Side-chain recognition between a minibinder and a Curtobacterium thioesterase

The target is a thioesterase from Curtobacterium: MTIDEYPFTRSYPTRWNDNDMFGHVNNTIYYSAMDNAATYWFREVAGLDPFTSDWIAVLVSSSCHFVESAVWPDVIEVGMRSKRVGTTSLAWEFGLFRQADGALLATGEFVHVVIDREGARRPTAVPAELRELVTSMMTVPA

The starting minibinder is: GSYYMKHDPFKYLPLLQFEGIAKKNPDGKLTKDQLEEVVEWLIIVLKDIQDENYDERSAALLAMADAVGEDGITYEAFAAFFASQ

Co-folded model of the target and the binder:
Amino acid sequence: MTIDEYPFTRSYPTRWNDNDMFGHVNNTIYYSAMDNAATYWFREVAGLDPFTSDWIAVLVSSSCHFVESAVWPDVIEVGMRSKRVGTTSLAWEFGLFRQADGALLATGEFVHVVIDREGARRPTAVPAELRELVTSMMTVPA
Amino acid sequence: GSYYMKHDPFKYLPLLQFEGIAKKNPDGKLTKDQLEEVVEWLIIVLKDIQDENYDERSAALLAMADAVGEDGITYEAFAAFFASQ
């Protein structure tokens, strides 16, 4: 498993303050790295404007399998790809790699539900344009 | 080591919806009809995300909505239901 298996990637530099008292990056940093990548994708690729868009994505499920600890000043390369597009849900897969040597640090999964931004905040069908973008995220372009 | 972090859809989604609806009501409550619509929505989400407790959770939601009378439901009673799930 390598970063090349992911159509979308984000770098997440570790910070000195991310280390715990034993010299390892706190395991919550991997969740932050995945959330940063997903938030960037929704806002900058899918065009979600939190103030004007008719919909938002709400995180309803996440998991993370730790393989190896990061250490400051490691840079984490976050790979993100689509696993499944439901009627109202988006399932994502993540691979987290150390930039310097390509070592797998962790894998993860997020599931978001698309809801209307105002009113009753009820689920809505994944908009057609969003569905097309997420579907293109299932594979790496040839 | 490996470990798993899981979030529960019943932790956040129902309370967000309550707040969005109830703030428009003069008494800050959901009416019975509004609660029934919220429950219908939550059951749809549970099915779409393939929640492993779908049958039990959907039955509990329907029972709660049936038990609420014409006076509606307060935030406190609504939140207590989801805290017990």
């Amino acid at each position: 498993m390598t970063i090349d298996e992911y159509p979308f990637t984000r770098s997440y530099p570790t910070r000195w303050n991310d280390n715990d008292m034993f010299g390892h990056v706190n395991n919550t940093i991997y969740y932050s790295a995945m959330d940063n990548a997903a938030t960037y994708w929704f806002r900058e690729v899918a065009g979600l404007d939190p103030f004007t868009s008719d919909w938002i994505a709400v995180l309803v499920s996440s998991s993370c399998h730790f393989v190896e600890s990061a250490v400051w000043p490691d840079v984490i390369e976050v790979g993100m790809r689509s696993k499944r597009v439901g009627t109202t849900s988006l399932a994502w897969e993540f691979g987290l790699f150390r930039q310097a040597d390509g070592a797998l640090l962790a894998t993860g999964e997020f599931v978001h539900v698309v809801i209307d931004r105002e009113g009753a905040r009820r689920p809505t069908a994944v908009p057609a344009e969003l569905r097309e973008l997420v579907t293109s995220m299932m594979t790496v372009p040839a | 080591g490996s470990y798993y972090m899981k979030h529960d859809p019943f932790k956040y989604l129902p309370l967000l919806q309550f707040e969005g609806i109830a703030k428009k009501n003069p008494d800050g409550k959901l009416t019975k009809d509004q609660l029934e619509e919220v429950v219908e929505w939550l059951i749809i989400v549970l099915k779409d995300i393939q929640d492993e407790n779908y049958d039990e959770r959907s039955a509990a939601l329907l029972a709660m909505a049936d038990a609420v009378g014409e006076d509606g439901i307060t935030y406190e009673a609504f939140a207590a239901f989801f805290a017990s799930q």

All structures and binding effects described here are predictions, and none has been measured.

The first mutant of the binder is Y3N/P9Y. Y3 rests against target N27 and F66, while P9 only grazes target V60. This form is predicted to grip the target far more tightly and becomes the parent sequence. N3 and Y9 make backbone hydrogen bonds with target F66 and V60, respectively, Y9 lies along target L59 to S61, and binder M5 pairs with target C64. Better strand pairing is the likely reason, since proline lacks a backbone NH, although neither substitution is tested alone.

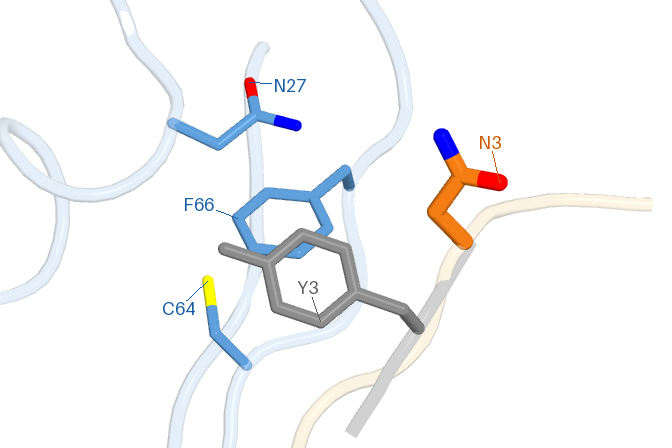
Y3N beside target N27, C64 and F66, with the old side chain gray, the new one orange and target residues blue. Only one of the repeated predictions is pictured each time, with dashes for its possible hydrogen bonds; the description keeps to bonds found in a majority of the models.

In K24D/D33A, the old lysine brushes target G119 and the old aspartate has no lasting contact. Relative to the parent sequence, the pair raises predicted affinity and is carried forward. Neither new residue holds the target, so contacts do not explain the gain. Less positive charge near the target's R121 and R122 may help.

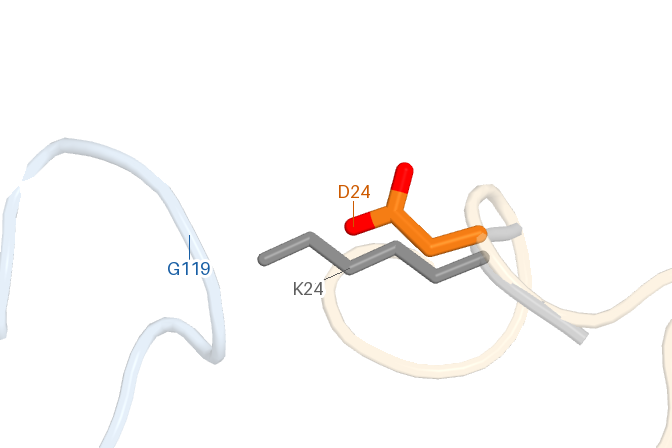
K24D near target G119.

Y4H/K23R replaces a strand tyrosine lying against target S63 and H65 and a helix lysine skimming target G119. The mutant is predicted to preserve affinity and is not retained. H4 hydrogen-bonds to target H65, and R23 to the backbone of target G119. R23 also approaches target R121, where repulsion may offset the new bonds.

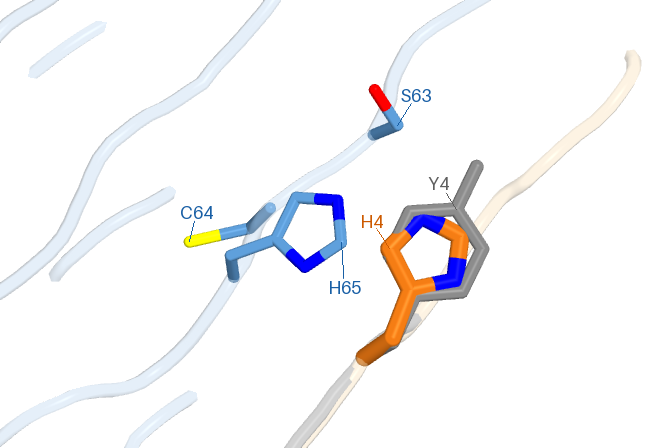
Y4H beside target S63, C64 and H65.

V45L/Q50M alters a second-helix valine seated against target V113 and P123 and a loop glutamine touching target R84. According to the prediction, it binds far worse than the parent sequence. L45 keeps the same partners, M50 almost leaves target R84, and the binder's N-terminal strand pairing shifts. Crowding by leucine or loss of the polar glutamine could be responsible.

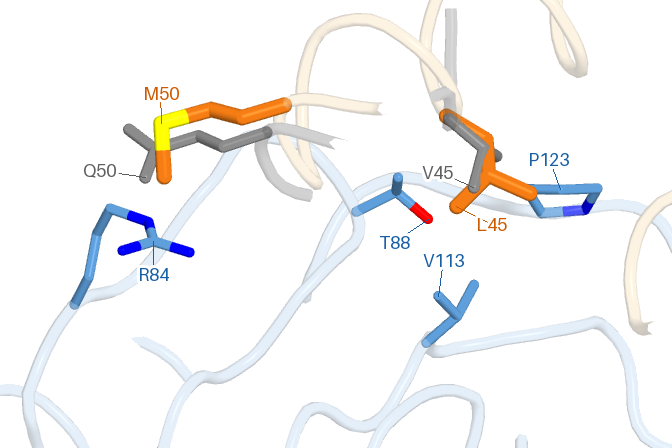
V45L/Q50M with target R84, T88, V113 and P123.

K6R/Y9N changes a lysine touching target S63 and the tyrosine covering target L59 to S61. This form is expected to grip about as tightly, so the parent sequence stands. R6 still meets target S63, and N9 retains the hydrogen bonds to target V60 and S62, suggesting that the aromatic ring is dispensable.

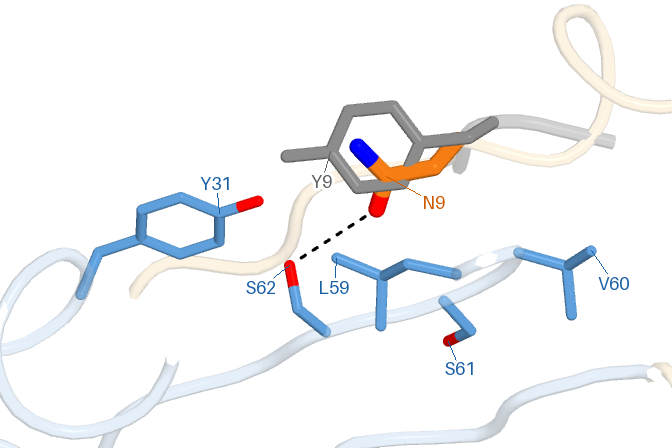
Y9N with target Y31 and L59 to S62.

In N3D/Q17T, the old asparagine pairs with the backbone of target F66, and the glutamine lightly meets the target's A120 to P123 loop. The substitutions lower computed affinity and are dropped. D3 keeps the pairing and T17 gains a hydrogen bond to the backbone of target R121, so the contacts leave the loss unexplained.

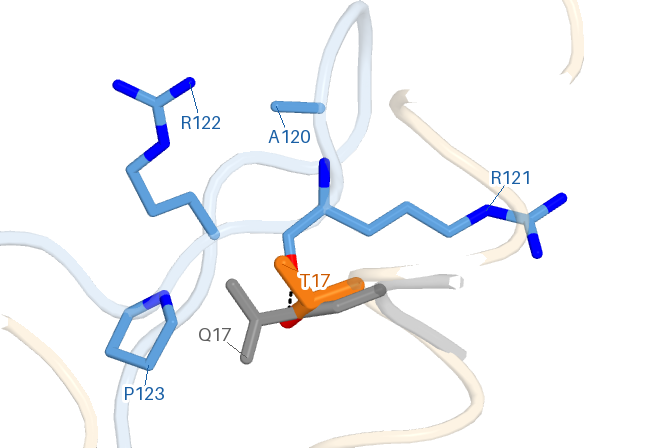
Q17T beside target A120 to P123.

D8V/K23M replaces charged residues in glancing contact with target V60 and G119, respectively. The mutant is predicted to be affinity-lowering. V8 remains at the margin, and M23 has no steady partner. Both hydrophobic side chains may be left exposed, with little burial to repay the loss of polar surface.

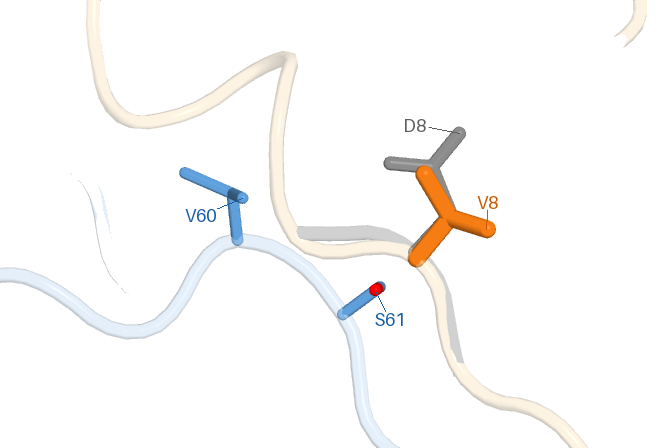
D8V near target V60 and S61.

Y4E/K11P changes the tyrosine against target S63 and H65 and a first-helix lysine with no stable target contact. It is predicted to bind better than the parent sequence, which it replaces. E4 hydrogen-bonds to target H65, while P11 stays out of the interface. The gain could reflect the carboxylate pairing with histidine, proline stiffening the start of the helix, or both.

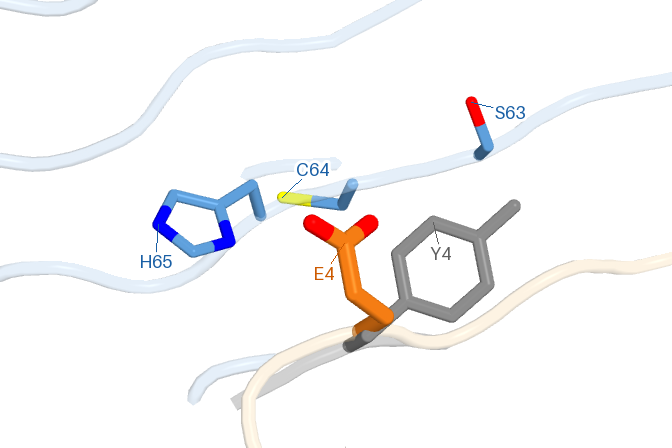
Y4E beside target S63, C64 and H65.

D55E/E56R alters third-helix residues that lie away from the target. The modelled grip is about as tight, and the pair is not kept. Neither new side chain reaches the target, which probably explains the tolerance.

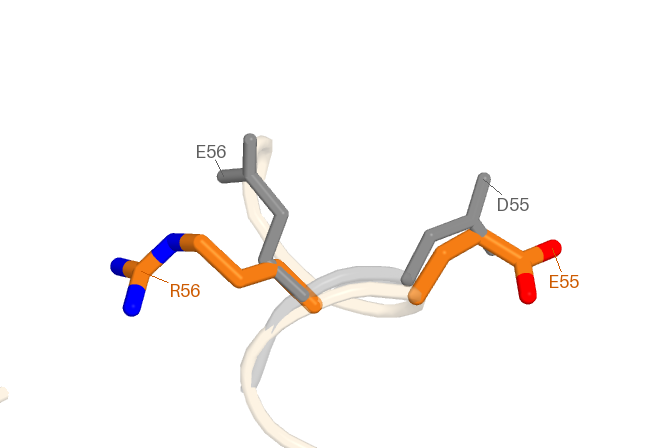
D55E/E56R, with no target residue close enough to draw.

L16S/Q17E changes a leucine whose backbone hydrogen-bonds to target R121 and a glutamine resting against that arginine. Predicted affinity falls far below that of the parent sequence. No reliable bound arrangement emerges, so new contacts cannot be assigned. Exchanging leucine for a small polar residue may undermine this part of the helix, but Q17E could also contribute.

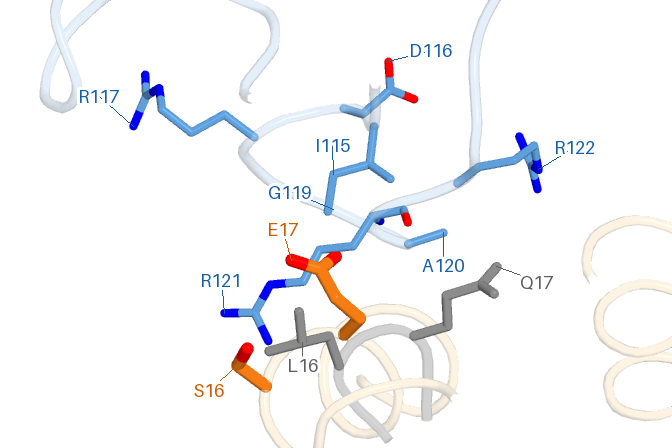
L16S/Q17E laid onto the parent sequence's pose, near target I115 to R117 and G119 to R122.

In E19R/I21H, the old glutamate forms a salt bridge with target R121 and the isoleucine covers target A120. The prediction classes this mutant as affinity-lowering. H21 still meets target A120, but R19 has no steady partner, and binder L16 loses its bond to target R121. Charge reversal beside an arginine is a plausible cost, as is the more polar histidine.

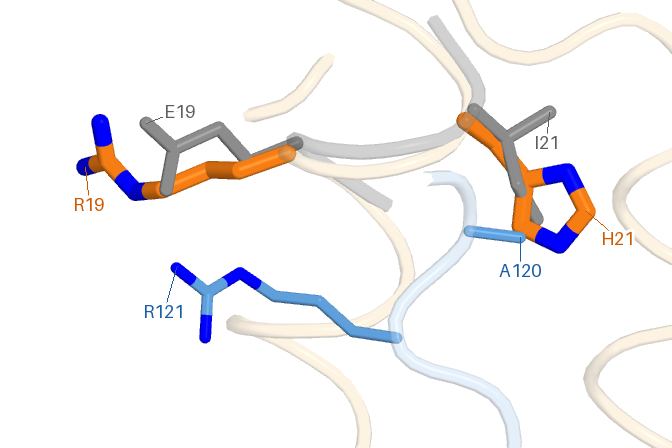
E19R/I21H with target A120 and R121.

N3Y/M5S replaces residues paired through their backbones with target F66 and C64, the methionine also leaning on target F66. It is predicted to bind much like the parent sequence, which stays. Both pairings survive, Y3 hydrogen-bonds to target N27, and the S5 hydroxyl bonds to target Y31. This stretch seems to depend mainly on its backbone.

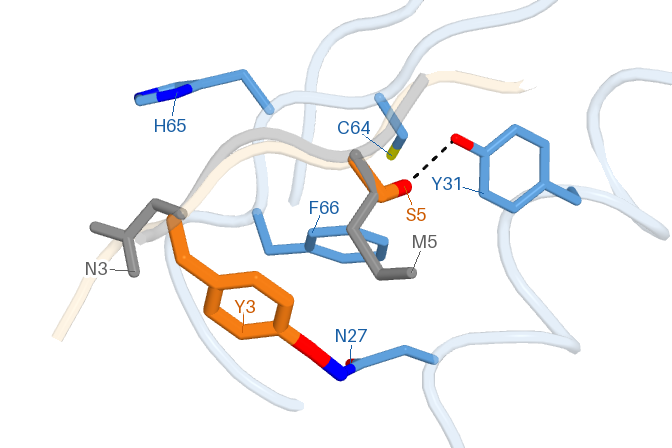
N3Y/M5S with target N27, Y31 and C64 to F66.

Q17I/E19Y changes the glutamine lying against target R121 and the glutamate bridged to it. This form is computed to hold about as tightly and is not adopted. I17 touches target R121 and P123, whereas Y19 makes no lasting contact. The bridge from binder E37 to target R122 also disappears. Added nonpolar contact may compensate, or these salt bridges may contribute little.

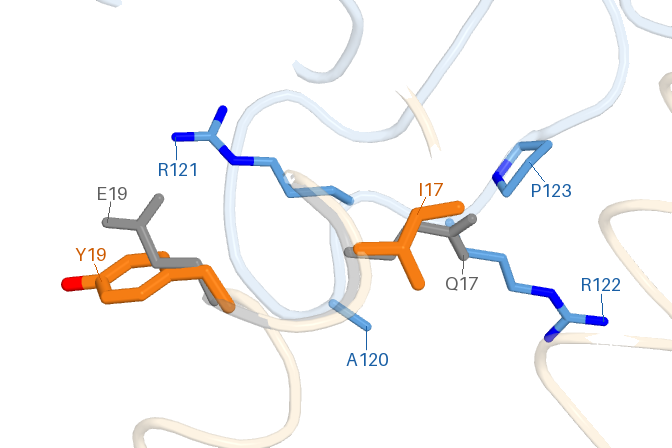
Q17I/E19Y beside target A120 to P123.

E4D/L16M alters the glutamate bonded to target H65 and the leucine whose backbone meets target R121. Predicted affinity stays at baseline, leaving the parent sequence unchanged. Both hydrogen bonds persist, and M16 lies against target V58 and R121. These conservative exchanges apparently preserve the relevant chemistry.

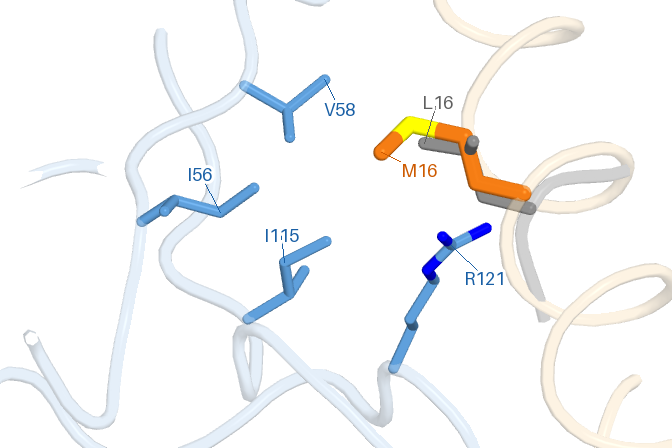
L16M among target I56, V58, I115 and R121.

N3R/E4Y replaces the asparagine paired with target F66 and the glutamate bonded to target H65. The mutant is modelled as affinity-preserving and is not carried forward. R3 keeps the pairing and adds contact with target F66, while Y4 returns to target S63 and H65. Packing may therefore stand in for the hydrogen bond at position 4.

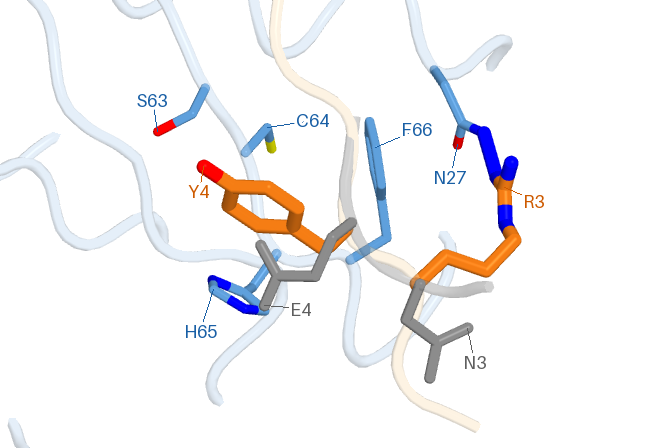
N3R/E4Y with target N27 and S63 to F66.

I21V/V45L shortens the side chain against target A120 and lengthens the one against target V113 and P123. The prediction has it binding far worse than the parent sequence. Both positions keep their partners, but binder W41 loses contact with target P123. Both mutants containing V45L fare very poorly, suggesting a site too snug for leucine, although that substitution never appears alone.

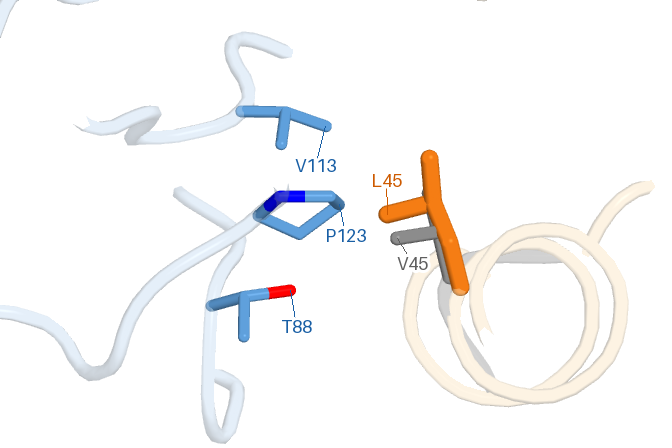
V45L with target T88, V113 and P123.

In E4N/G20I, the old glutamate bonds to target H65 and the glycine just reaches target G119 to R121. This form is predicted to grip less tightly. N4 retains the bond, and I20 presses against target A120 and R121, while binder L16 and E19 lose their polar links to that arginine. Bulk at position 20 probably disturbs the fit of the loop.

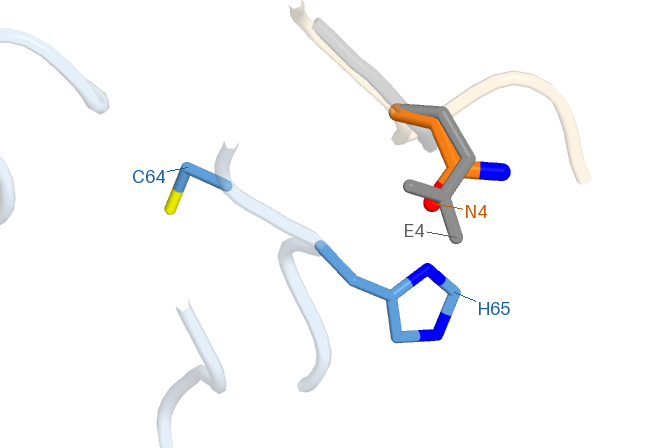
E4N beside target C64 and H65.

Y9I/I21H replaces the tyrosine that spans target L59 to S62 and the isoleucine on target A120. It sharply lowers predicted affinity relative to the parent sequence. I9 keeps its backbone bond with target V60 but loses target S61 and S62, including the hydrogen bond to the latter. H21 stays against target A120. The lost serine contacts may matter, though histidine at 21 also accompanies an earlier decline.

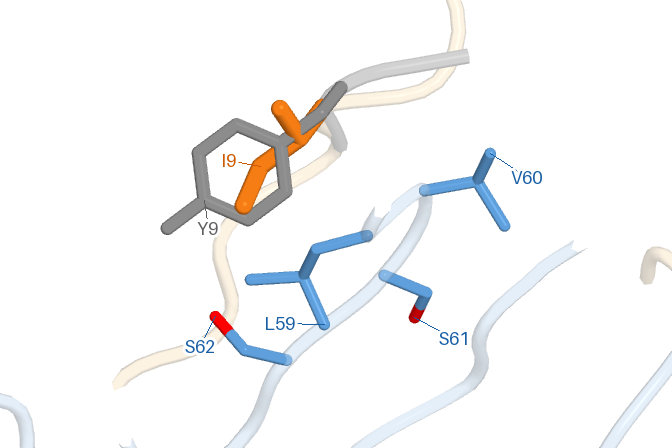
Y9I along target L59 to S62.

Y9F/I21V removes the hydroxyl from the tyrosine bonded to target S62 and trims the isoleucine touching target A120. The mutant is predicted to bind worse than the parent sequence. F9 retains target L59 and V60 but loses S61 and S62, and V21 still meets target A120. Because asparagine at 9 keeps the bond to target S62 and is tolerated, that bond may matter more than the ring. A cost from I21V remains possible.

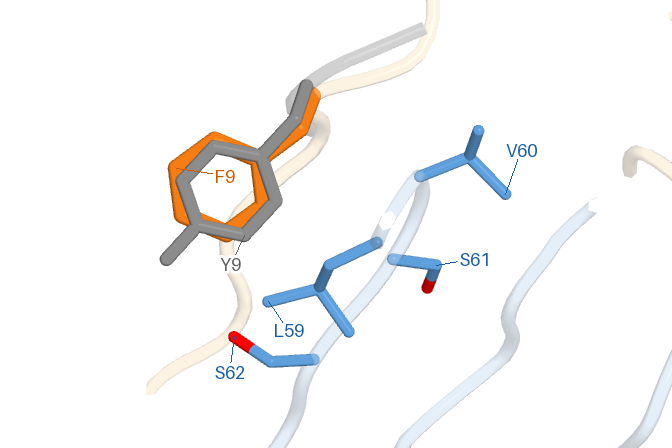
Y9F along target L59 to S62.

The best design overall carries Y3N/Y4E/P9Y/K11P/K24D/D33A. Its interface is modelled with confidence, and it is predicted to bind far better than the starting binder. Its sequence is: GSNEMKHDYFPYLPLLQFEGIAKDNPDGKLTKAQLEEVVEWLIIVLKDIQDENYDERSAALLAMADAVGEDGITYEAFAAFFASQ

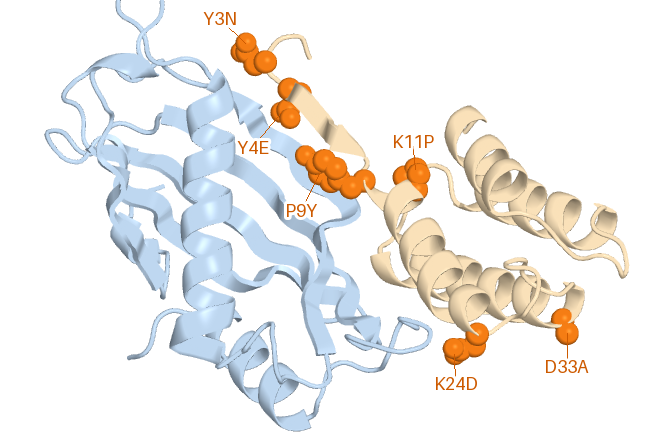
The whole final complex, with the target pale blue, the binder pale orange and side chains that differ from the start as orange spheres.

The predictions favor a binder whose residues 3, 5, 7, 9 and 10 pair through their backbones with the target strand from V60 to F66. Several side chains serve at positions 3 to 6, including glutamate at 4 facing target H65. Position 9 appears to want a free backbone NH and a side chain that can hydrogen-bond to target S62, such as tyrosine or asparagine.

Along the target's G119 to P123 loop, the favored binder has leucine or methionine at 16, glycine at 20 and isoleucine at 21. Its second helix sets W41, V45 and I49 against a nonpolar surface formed by target P123, V113, V111 and V60. Binder D48 hydrogen-bonds to target T87 to S89, and binder Q50 to target R84. Positions 41, 48 and 49 are never varied, so their roles rest on modelled contacts alone.

The predictions argue against leucine at 45, bulk at 20, histidine or valine at 21, serine at 16, a purely nonpolar residue at 9 and a positive charge at 19. Each of these cautions is inferred from paired substitutions.